Nanobody variants against a CheY-like receiver protein from Rhizobium radiobacter

The target is a putative response regulator receiver, a CheY-like protein from Rhizobium radiobacter, and the binder is a nanobody; residues are numbered sequentially along each chain shown.

Target sequence: MRNERHLPKKILIVEDEWLLASELARHVKGAGYEVVGPVPTTADAAERIDDDPPDAAILDVQLDGETTFSLAADLSVLGIPFFFLTGHTEKDYPQLEGRVILSKPAEVSQVLQTLANLVGDH

Starting nanobody: EVQLVESGGGVVQPGGSLRLSCVASRITFRLQVVAWYRQTPGNQRDWLATIYNNGTPQYADSVKGRFTVSRDNAKNTVYLQMNSLRPEDTALYYCRDSVLDYWGQGTLVTVSS

Predicted starting complex, target first:
Amino acid sequence: MRNERHLPKKILIVEDEWLLASELARHVKGAGYEVVGPVPTTADAAERIDDDPPDAAILDVQLDGETTFSLAADLSVLGIPFFFLTGHTEKDYPQLEGRVILSKPAEVSQVLQTLANLVGDH
Amino acid sequence: EVQLVESGGGVVQPGGSLRLSCVASRITFRLQVVAWYRQTPGNQRDWLATIYNNGTPQYADSVKGRFTVSRDNAKNTVYLQMNSLRPEDTALYYCRDSVLDYWGQGTLVTVSS
């Protein structure tokens, strides 16, 4: 058994709605994860990734004045798993086709189960 | 350039079984969240199953109980076991990695007597 299993997995949250971001962070922390952020912009997210690479990320699609698709591409290159938590669909953004998506409002149990599926050992 | 590669397709009688495999074309790319789709001529691709990094599966209702998705992370391979095959399962089967954003070219499955 590897000793690293005792360290909490680090979850980046990218969300510009302060109350939702705070609520997500509280639930994610309460489930035993470490939270990176939450941050409201892709620039802030990139800085946090450089400083402390997360084990997974939760991304809103639409932030104030930008989308997170370029950030998602960077996470893909880095091999960091992620899912979108968003009120948008493939109809709104074709880039969502085939991605892991939870629709807002998502139940806390769905968020936590999806995180466990992405960062759990196999 | 990374590509996913499906294999294991072929011709099988109704009621038969096939096991499809999905690998990455380069050993350095670890498969992440992998989904299986199928497509018949003139139709949209249908989602069948997804397997997450930790091995948790999800299935479309149309294939629950007949298809099983699994992974062997040591071999960097994802499998789709298809049992009790029916003529309507005839299609081109694709794997896709939802994190790495890569598709395979597909493997043909034909179910006919």
């Amino acid at each position: 058994m590897r000793n690293e299993r005792h360290l909490p997995k680090k979850i980046l949250i990218v969300e510009d709605e302060w109350l939702l971001a705070s609520e997500l962070a509280r639930h994610v922390k309460g489930a035993g994860y470490e939270v990176v952020g939450p941050v409201p912009t892709t620039a802030d997210a990139a800085e946090r990734i450089d400083d402390d690479p997360p084990d997974a990320a939760i991304l809103d699609v639409q932030l104030d004045g930008e989308t997170t698709f370029s950030l998602a591409a960077d996470l893909s290159v880095l091999g960091i798993p992620f899912f979108f938590l968003t009120g948008h669909t493939e109809k709104d953004y074709p880039q969502l086709e085939g991605r892991v998506i939870l629709s807002k409002p998502a139940e806390v149990s769905q968020v936590l189960q999806t995180l466990a599926n992405l960062v759990g050992d196999h | 350039e990374v590509q996913l590669v499906e294999s294991g397709g072929g011709v099988v009688q109704p009621g038969g079984s096939l096991r499809l495999s999905c690998v990455a074309s380069r050993i350095t790319f670890r498969l992440q969240v992998v989904a299986w789709y199928r497509q018949t001529p003139g139709n949209q691709r249908d989602w069948l199953a997804t397997i997450y990094n930790n091995g948790t599966p999800q299935y479309a209702d149309s294939v629950k109980g007949r298809f099983t998705v699994s992974r062997d992370n040591a071999k960097n391979t994802v499998y789709l076991q298809m049992n009790s095959l029916r003529p309507e399962d005839t299609a081109l089967y694709y794997c896709r990695d939802s994190v790495l954003d890569y598709w395979g070219q597909g493997t043909l499955v034909t179910v006919s007597s």

Every structure here is modelled and every effect on binding is computed from such models; none has been tested in the laboratory.

The first variant carries F29S, in CDR1 of the nanobody. It is a better predicted binder than the starting design, so the mutation is kept. The contacts do not explain why: neither the old phenylalanine nor the new serine has a steady contact with the target. The change swaps a large, greasy side chain for a small, polar one away from the modelled contacts.

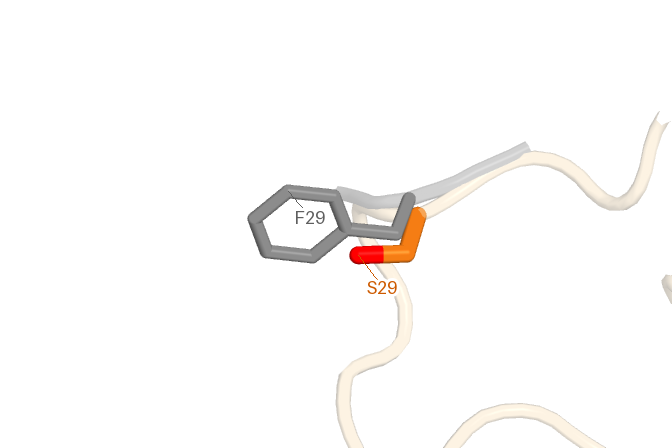
Close-up of F29S, with the old side chain in gray and the new one in orange; no target residue is close enough to be drawn. The close-ups each come from a single predicted structure, whose polar contacts are dashed; only those that persist from model to model count as bonds in the text.

Next come two mutations together, V33T in CDR1 and N53Y in CDR2. The modelled interface deteriorates, and the best design so far stays as it was. Binder Asn53 had used its side chain to hydrogen-bond the backbone of target Leu118, and it also lay against that residue. Tyr53 instead makes backbone hydrogen bonds to target Asn117 and His122. Thr33 still rests against target Val100. Elsewhere, binder Arg96 and Ser98 lose their side-chain hydrogen bonds to the backbones of target Glu97 and Gly98. Those losses may account for the result, but the pair does not show which mutation is responsible.

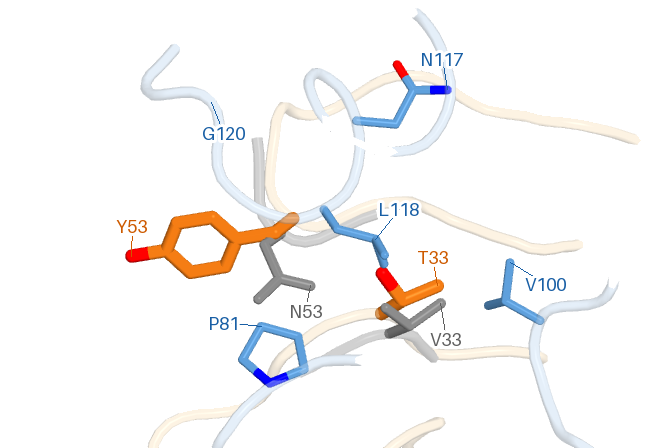
Close-up of N53Y and V33T, with target residues Pro81, Val100, Asn117, Leu118 and Gly120.

L100V shortens a side chain in CDR3. This variant is a poorer predicted binder and is not kept. Leu100 had only a marginal contact with target Ser76, and Val100 of the binder has an equally slight one with target Arg99. Binder Val33 and Val99 gain contacts with target Val100 and Ser76, but binder Arg96 and Ser98 again lose their hydrogen bonds to the target backbone. A smaller side chain probably fills this spot less well.

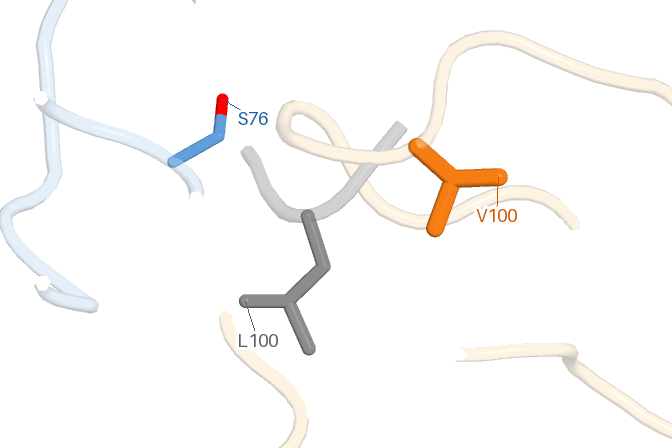
Close-up of L100V, with target residue Ser76.

At the same position, L100I keeps the side chain's size and greasiness but changes its branching. The modelled interface deteriorates badly, and the mutation is dropped. The model no longer settles on a trustworthy placement for the nanobody, so there are no new contacts to read, and the old, slight touch on target Ser76 does not explain so large a drop.

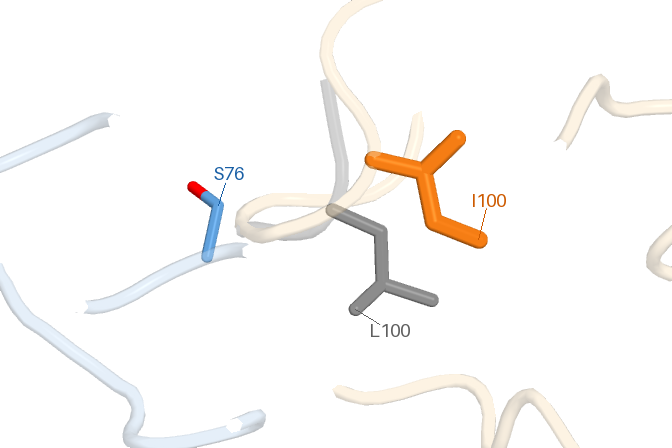
Close-up of L100I, with target residue Ser76.

D101E, also in CDR3, keeps the negative charge but lengthens the side chain. It is a far poorer predicted binder, and Asp101 stays. The aspartate rests against target Arg99 and forms a salt bridge with it; the glutamate only grazes target Ala73 and Arg99, and the salt bridge is gone. Binder Thr56 also loses its hold on target Asn117, despite new contacts from binder Gln32, Val33 and Val99. The likely lesson is that length matters here as well as charge.

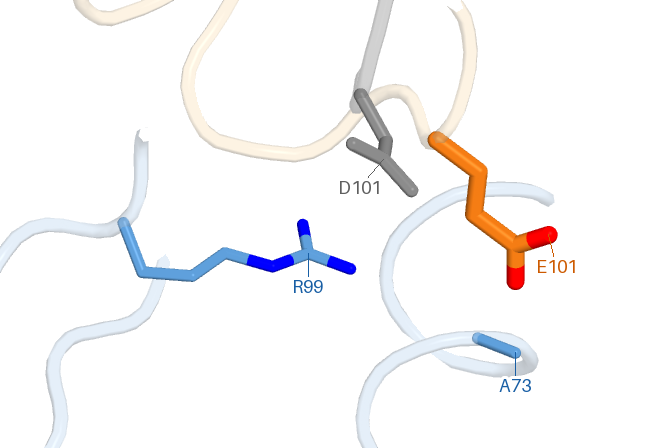
Close-up of D101E, with target residues Ala73 and Arg99.

Another pair follows: Q32S in CDR1 and T56Q in CDR2. Predicted binding falls sharply, and neither mutation is kept. Gln32 had been only lightly in touch with target Gly79 and Pro81, whereas Thr56 hydrogen-bonded target Asn117 and lay against it. The variant has no dependable modelled pose, so its contacts cannot be compared. The bulkier glutamine at position 56 may fit poorly beside Asn117, but the pair cannot separate that from the loss of Gln32.

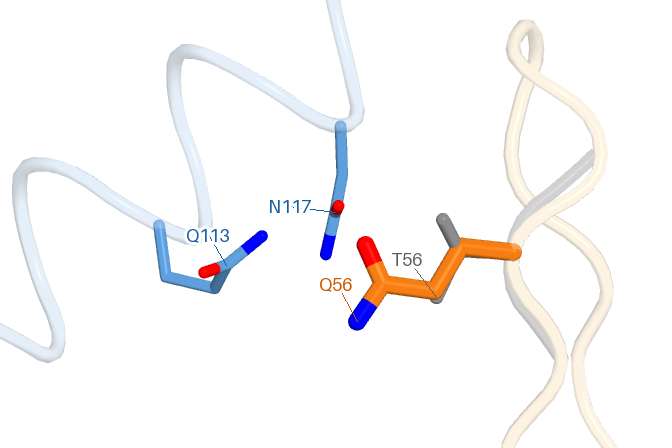
Close-up of T56Q, the variant laid onto the earlier design's pose, with target residues Gln113 and Asn117.

N54T replaces an amide side chain in CDR2 with a smaller hydroxyl one. The modelled interface deteriorates, and Asn54 remains. This asparagine is closely engaged with target Asn117, through a backbone-to-backbone hydrogen bond and another from its side chain, and it also lies against target Gly120. Thr54 keeps one hydrogen bond, to the backbone of Asn117, and leans on target Val119 instead of Gly120. Losing the amide probably costs part of this network.

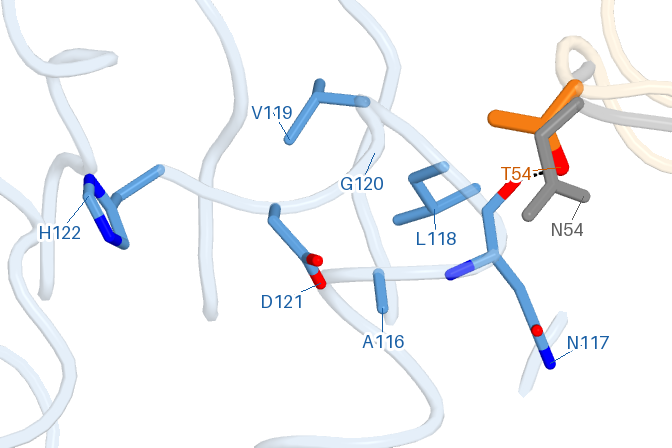
Close-up of N54T, with target residues Ala116, Asn117, Leu118, Val119, Gly120, Asp121 and His122.

The next variant brings back N53Y, this time with L100F in CDR3. It is a better predicted binder, and both mutations are carried forward. Phe100 turns a marginal touch on target Ser76 into broad contact with Ser76, Gly79, Ile80, Pro81 and Phe82. Tyr53 pairs backbone to backbone with target Asn117 and covers target Leu118. Some older contacts are lost, including the one between binder Tyr52 and Leu118. A large aromatic ring plausibly suits the mostly greasy patch around Ile80, Pro81 and Phe82, though the two mutations are not separated here.

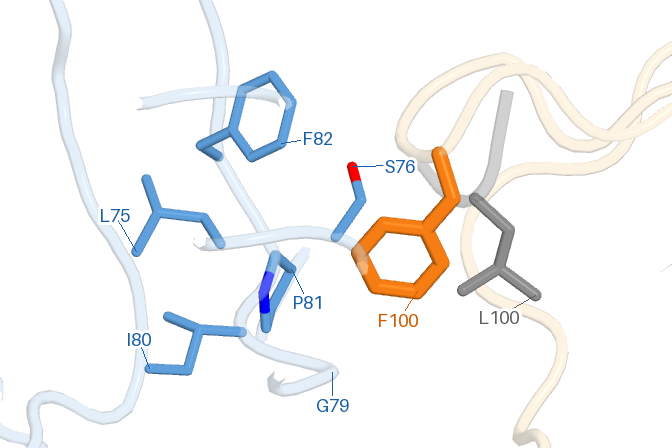
Close-up of L100F, with target residues Leu75, Ser76, Gly79, Ile80, Pro81 and Phe82.

S98A and F100L change two CDR3 positions at once. The result is a far poorer predicted binder, and the best design so far is unchanged. In that design, the backbone of Ser98 hydrogen-bonds target Arg99, and Phe100 covers the patch from Ser76 to Phe82. With both changed, the model finds no reliable pose. Leucine lacks the broad ring of phenylalanine, which may matter, but the share due to Ala98 is unknown.

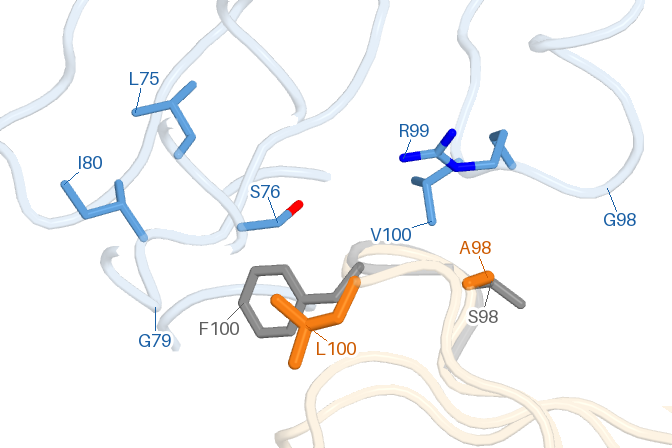
Close-up of F100L and S98A, the variant laid onto the earlier design's pose, with target residues Leu75, Ser76, Gly79, Ile80, Gly98, Arg99 and Val100.

Y52H in CDR2 is paired with Y102M in CDR3. Predicted binding drops by a wide margin, and both tyrosines stay. Tyr52 lies against target Asn117, while Tyr102 makes only slight contact with target Ser76. Both mutations remove a tyrosine ring, and no dependable pose remains. The loss at position 52 looks the more likely cause, given its firmer contact, but the pair leaves this open.

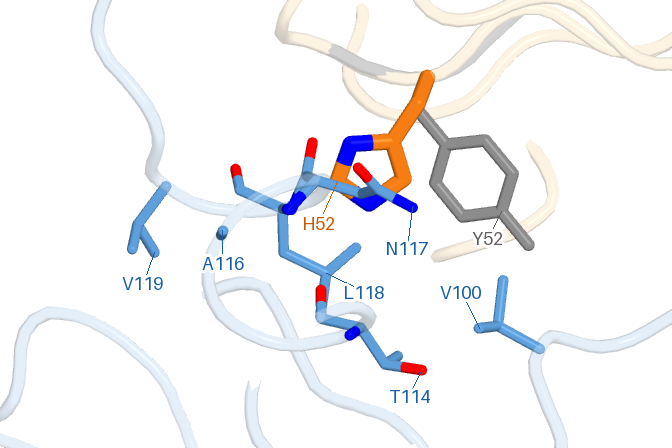
Close-up of Y52H, the variant laid onto the earlier design's pose, with target residues Val100, Thr114, Ala116, Asn117, Leu118 and Val119.

N54Q keeps the amide but sets it on a longer side chain. The modelled interface deteriorates severely, so Asn54 is retained. The asparagine's hydrogen bonds and close contact with target Asn117 have no readable replacement, because the variant's placement is uncertain. Since the chemical group is the same, the extra length is the probable problem.

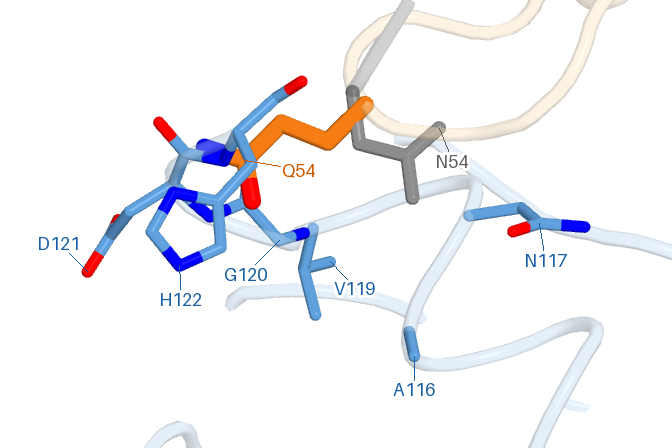
Close-up of N54Q, the variant laid onto the earlier design's pose, with target residues Ala116, Asn117, Val119, Gly120, Asp121 and His122.

G55T in CDR2 and R96S in CDR3 are tested together. This variant is a much poorer predicted binder, and neither mutation is kept. Gly55 is only just within reach of target His122. Arg96 does more: its side chain hydrogen-bonds the backbones of target Glu97 and Gly98 and lies along Gly98, despite sitting near the like-charged target Arg99. Serine is probably too short to replace it, but the added bulk at position 55 could also contribute.

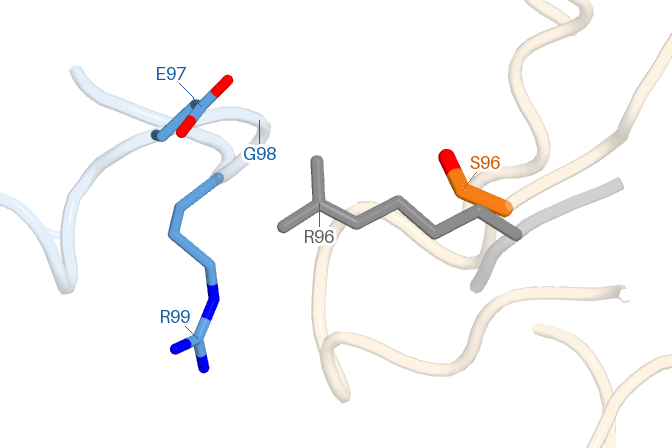
Close-up of R96S, with target residues Glu97, Gly98 and Arg99.

V33S puts a small, polar side chain in CDR1. The modelled interface improves, and Ser33 joins the best design so far. The direct contact actually shrinks: Val33 had rested against target Val100, while Ser33 only brushes target Leu118. The gains are nearby. Binder Gln32 now lies against Leu118, binder Asn54 adds a hydrogen bond to the backbone of target Ala116, and binder Asp101 forms a salt bridge with target Arg99. The smaller side chain may let its neighbours settle better.

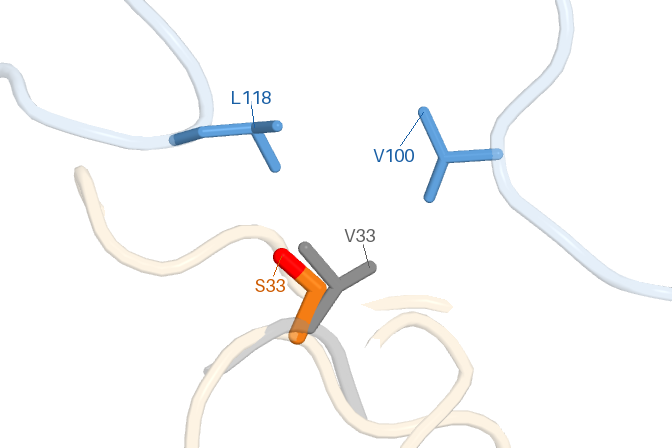
Close-up of V33S, with target residues Val100 and Leu118.

T56K introduces a long, positively charged side chain in CDR2. It is a far poorer predicted binder and is rejected. Thr56 had only a light contact with target Asn117, and Lys56 has similarly light ones with Gln113 and Asn117. The one recorded loss is the hydrogen bond from binder Asn54 to the backbone of target Ala116. Bulk or charge may disturb this spot, but the contacts explain little of so large a fall.

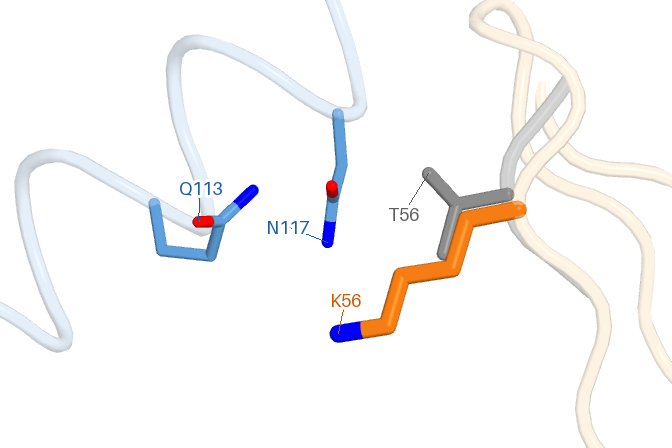
Close-up of T56K, with target residues Gln113 and Asn117.

S98E, in CDR3, replaces a small side chain with a longer, negatively charged one. Predicted binding worsens greatly, and Ser98 stays. The serine's hydrogen bond to target Arg99 comes from its backbone, so a new side chain need not remove it directly, yet no trustworthy pose survives. An acid near an arginine might sound attractive; the greater size is a possible reason it fails.

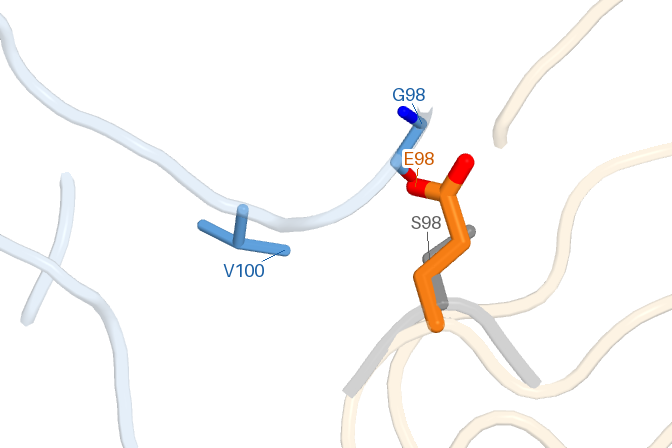
Close-up of S98E, the variant laid onto the earlier design's pose, with target residues Gly98 and Val100.

N54R gives position 54 a long, positively charged side chain. The modelled interface deteriorates markedly, and the best design so far keeps its asparagine. There, Asn54 hydrogen-bonds target Asn117 and the backbone of target Ala116, and rests against target Asn117 and Gly120. Arginine leaves no reliable pose, probably because it is too large for this close-fitting site.

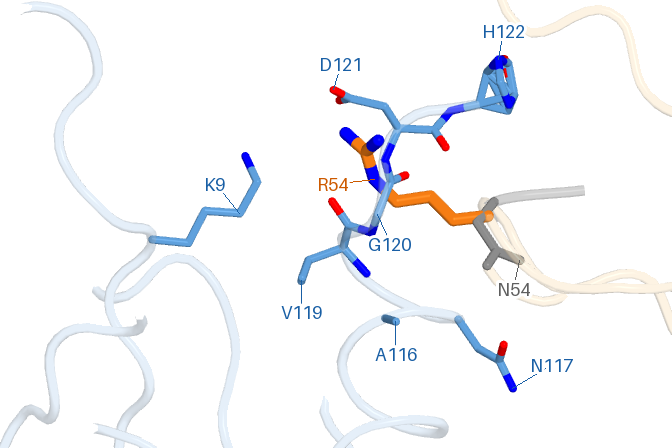
Close-up of N54R, the variant laid onto the earlier design's pose, with target residues Lys9, Ala116, Asn117, Val119, Gly120, Asp121 and His122.

Y53V trims the CDR2 tyrosine to a small, greasy side chain. The outcome is a far poorer predicted binder, and Tyr53 stays. Val53 keeps the backbone pairing with target Asn117 but trades contact with target Leu118 for contact with Gly120. Binder Asn54 loses its bond to Ala116 and its backbone pairing with Asn117, gaining only one to the backbone of target Asp121, and binder Asp101 loses its salt bridge. The missing aromatic bulk is a likely cause.

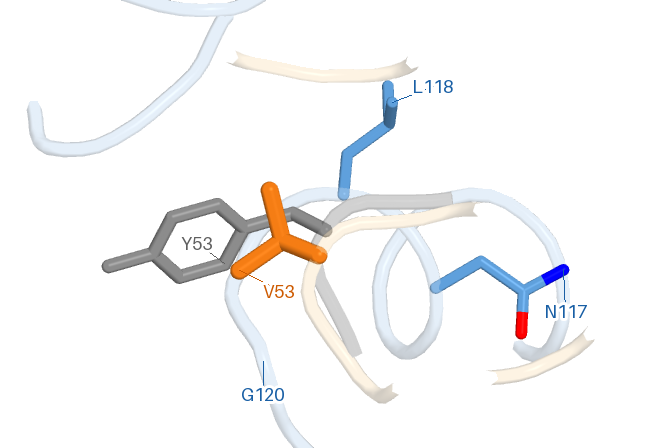
Close-up of Y53V, with target residues Asn117, Leu118 and Gly120.

N54Y places a large aromatic ring at position 54. The modelled interface again deteriorates strongly, and the mutation is not kept. The asparagine's hydrogen bonds to target Ala116 and Asn117 cannot be traced in the variant, whose pose is unreliable. A ring is probably too bulky here, even though one serves well next door at position 53.

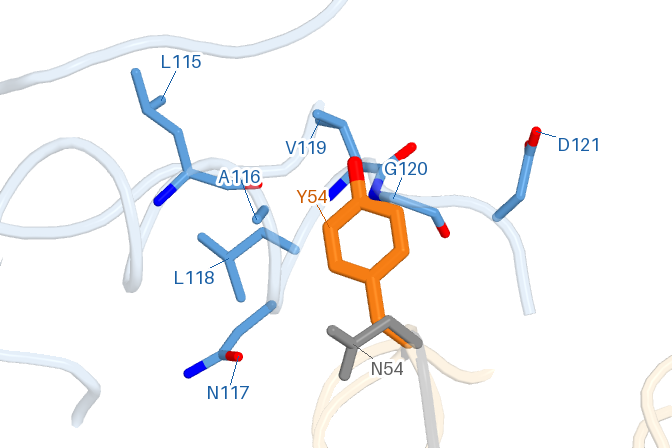
Close-up of N54Y, the variant laid onto the earlier design's pose, with target residues Leu115, Ala116, Asn117, Leu118, Val119, Gly120 and Asp121.

S98K and F100E put two charged side chains into CDR3. This variant is a far poorer predicted binder, and both mutations are discarded. Phe100 had covered target Ser76, Gly79, Ile80, Pro81 and Phe82, and the backbone of Ser98 had bonded target Arg99. No dependable pose remains. A charged glutamate is a poor match for a largely greasy patch, though Lys98 may share the blame.

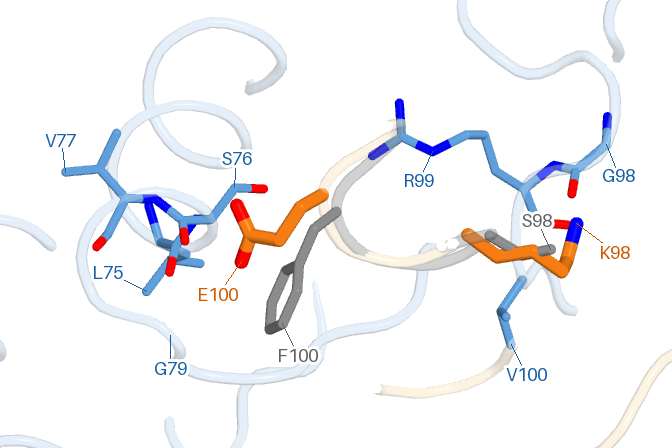
Close-up of F100E and S98K, the variant laid onto the earlier design's pose, with target residues Leu75, Ser76, Val77, Gly79, Gly98, Arg99 and Val100.

The overall best is therefore the design carrying F29S, V33S, N53Y and L100F, which is predicted to bind far better than the starting nanobody, through a confidently modelled interface.

Final design: EVQLVESGGGVVQPGGSLRLSCVASRITSRLQSVAWYRQTPGNQRDWLATIYYNGTPQYADSVKGRFTVSRDNAKNTVYLQMNSLRPEDTALYYCRDSVFDYWGQGTLVTVSS

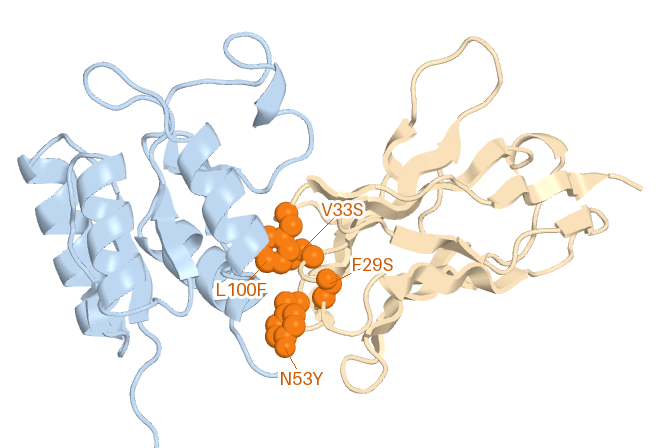
The whole final complex, with the target in pale blue, the binder in pale orange, and the side chains that differ from the start shown as orange spheres.

What the predictions favor for this target is a snug CDR2 beside a CDR3 that is both aromatic and charged. At position 54, they favor asparagine: threonine, glutamine, arginine and tyrosine all do worse, so both the amide and its short reach seem to matter beside target Asn117. At position 53, tyrosine covers target Leu118 and is clearly preferred to valine; its advantage over asparagine is less certain, since it appears in one poorer pair and one better one. Thr56 is best left alone, as lysine fails there and glutamine fails as part of a pair.

In CDR3, position 100 favors phenylalanine against the patch from target Ser76 to Phe82. Valine and isoleucine do worse than the original leucine, and leucine and glutamate fail in pairs that replace the phenylalanine. Position 101 calls for a short acid, aspartate, to meet target Arg99. Ser98 should stay small, with glutamate the clearest warning. Arg96 and Tyr52 appear worth keeping for their contacts with target Gly98 and Asn117, although both were changed only alongside other residues.

In CDR1, the predictions favor serine at positions 29 and 33, even though neither makes a strong contact of its own. The main things to avoid are extra length or bulk at position 54, a longer acid at 101, and the loss of aromatic cover at 53 and probably at 100.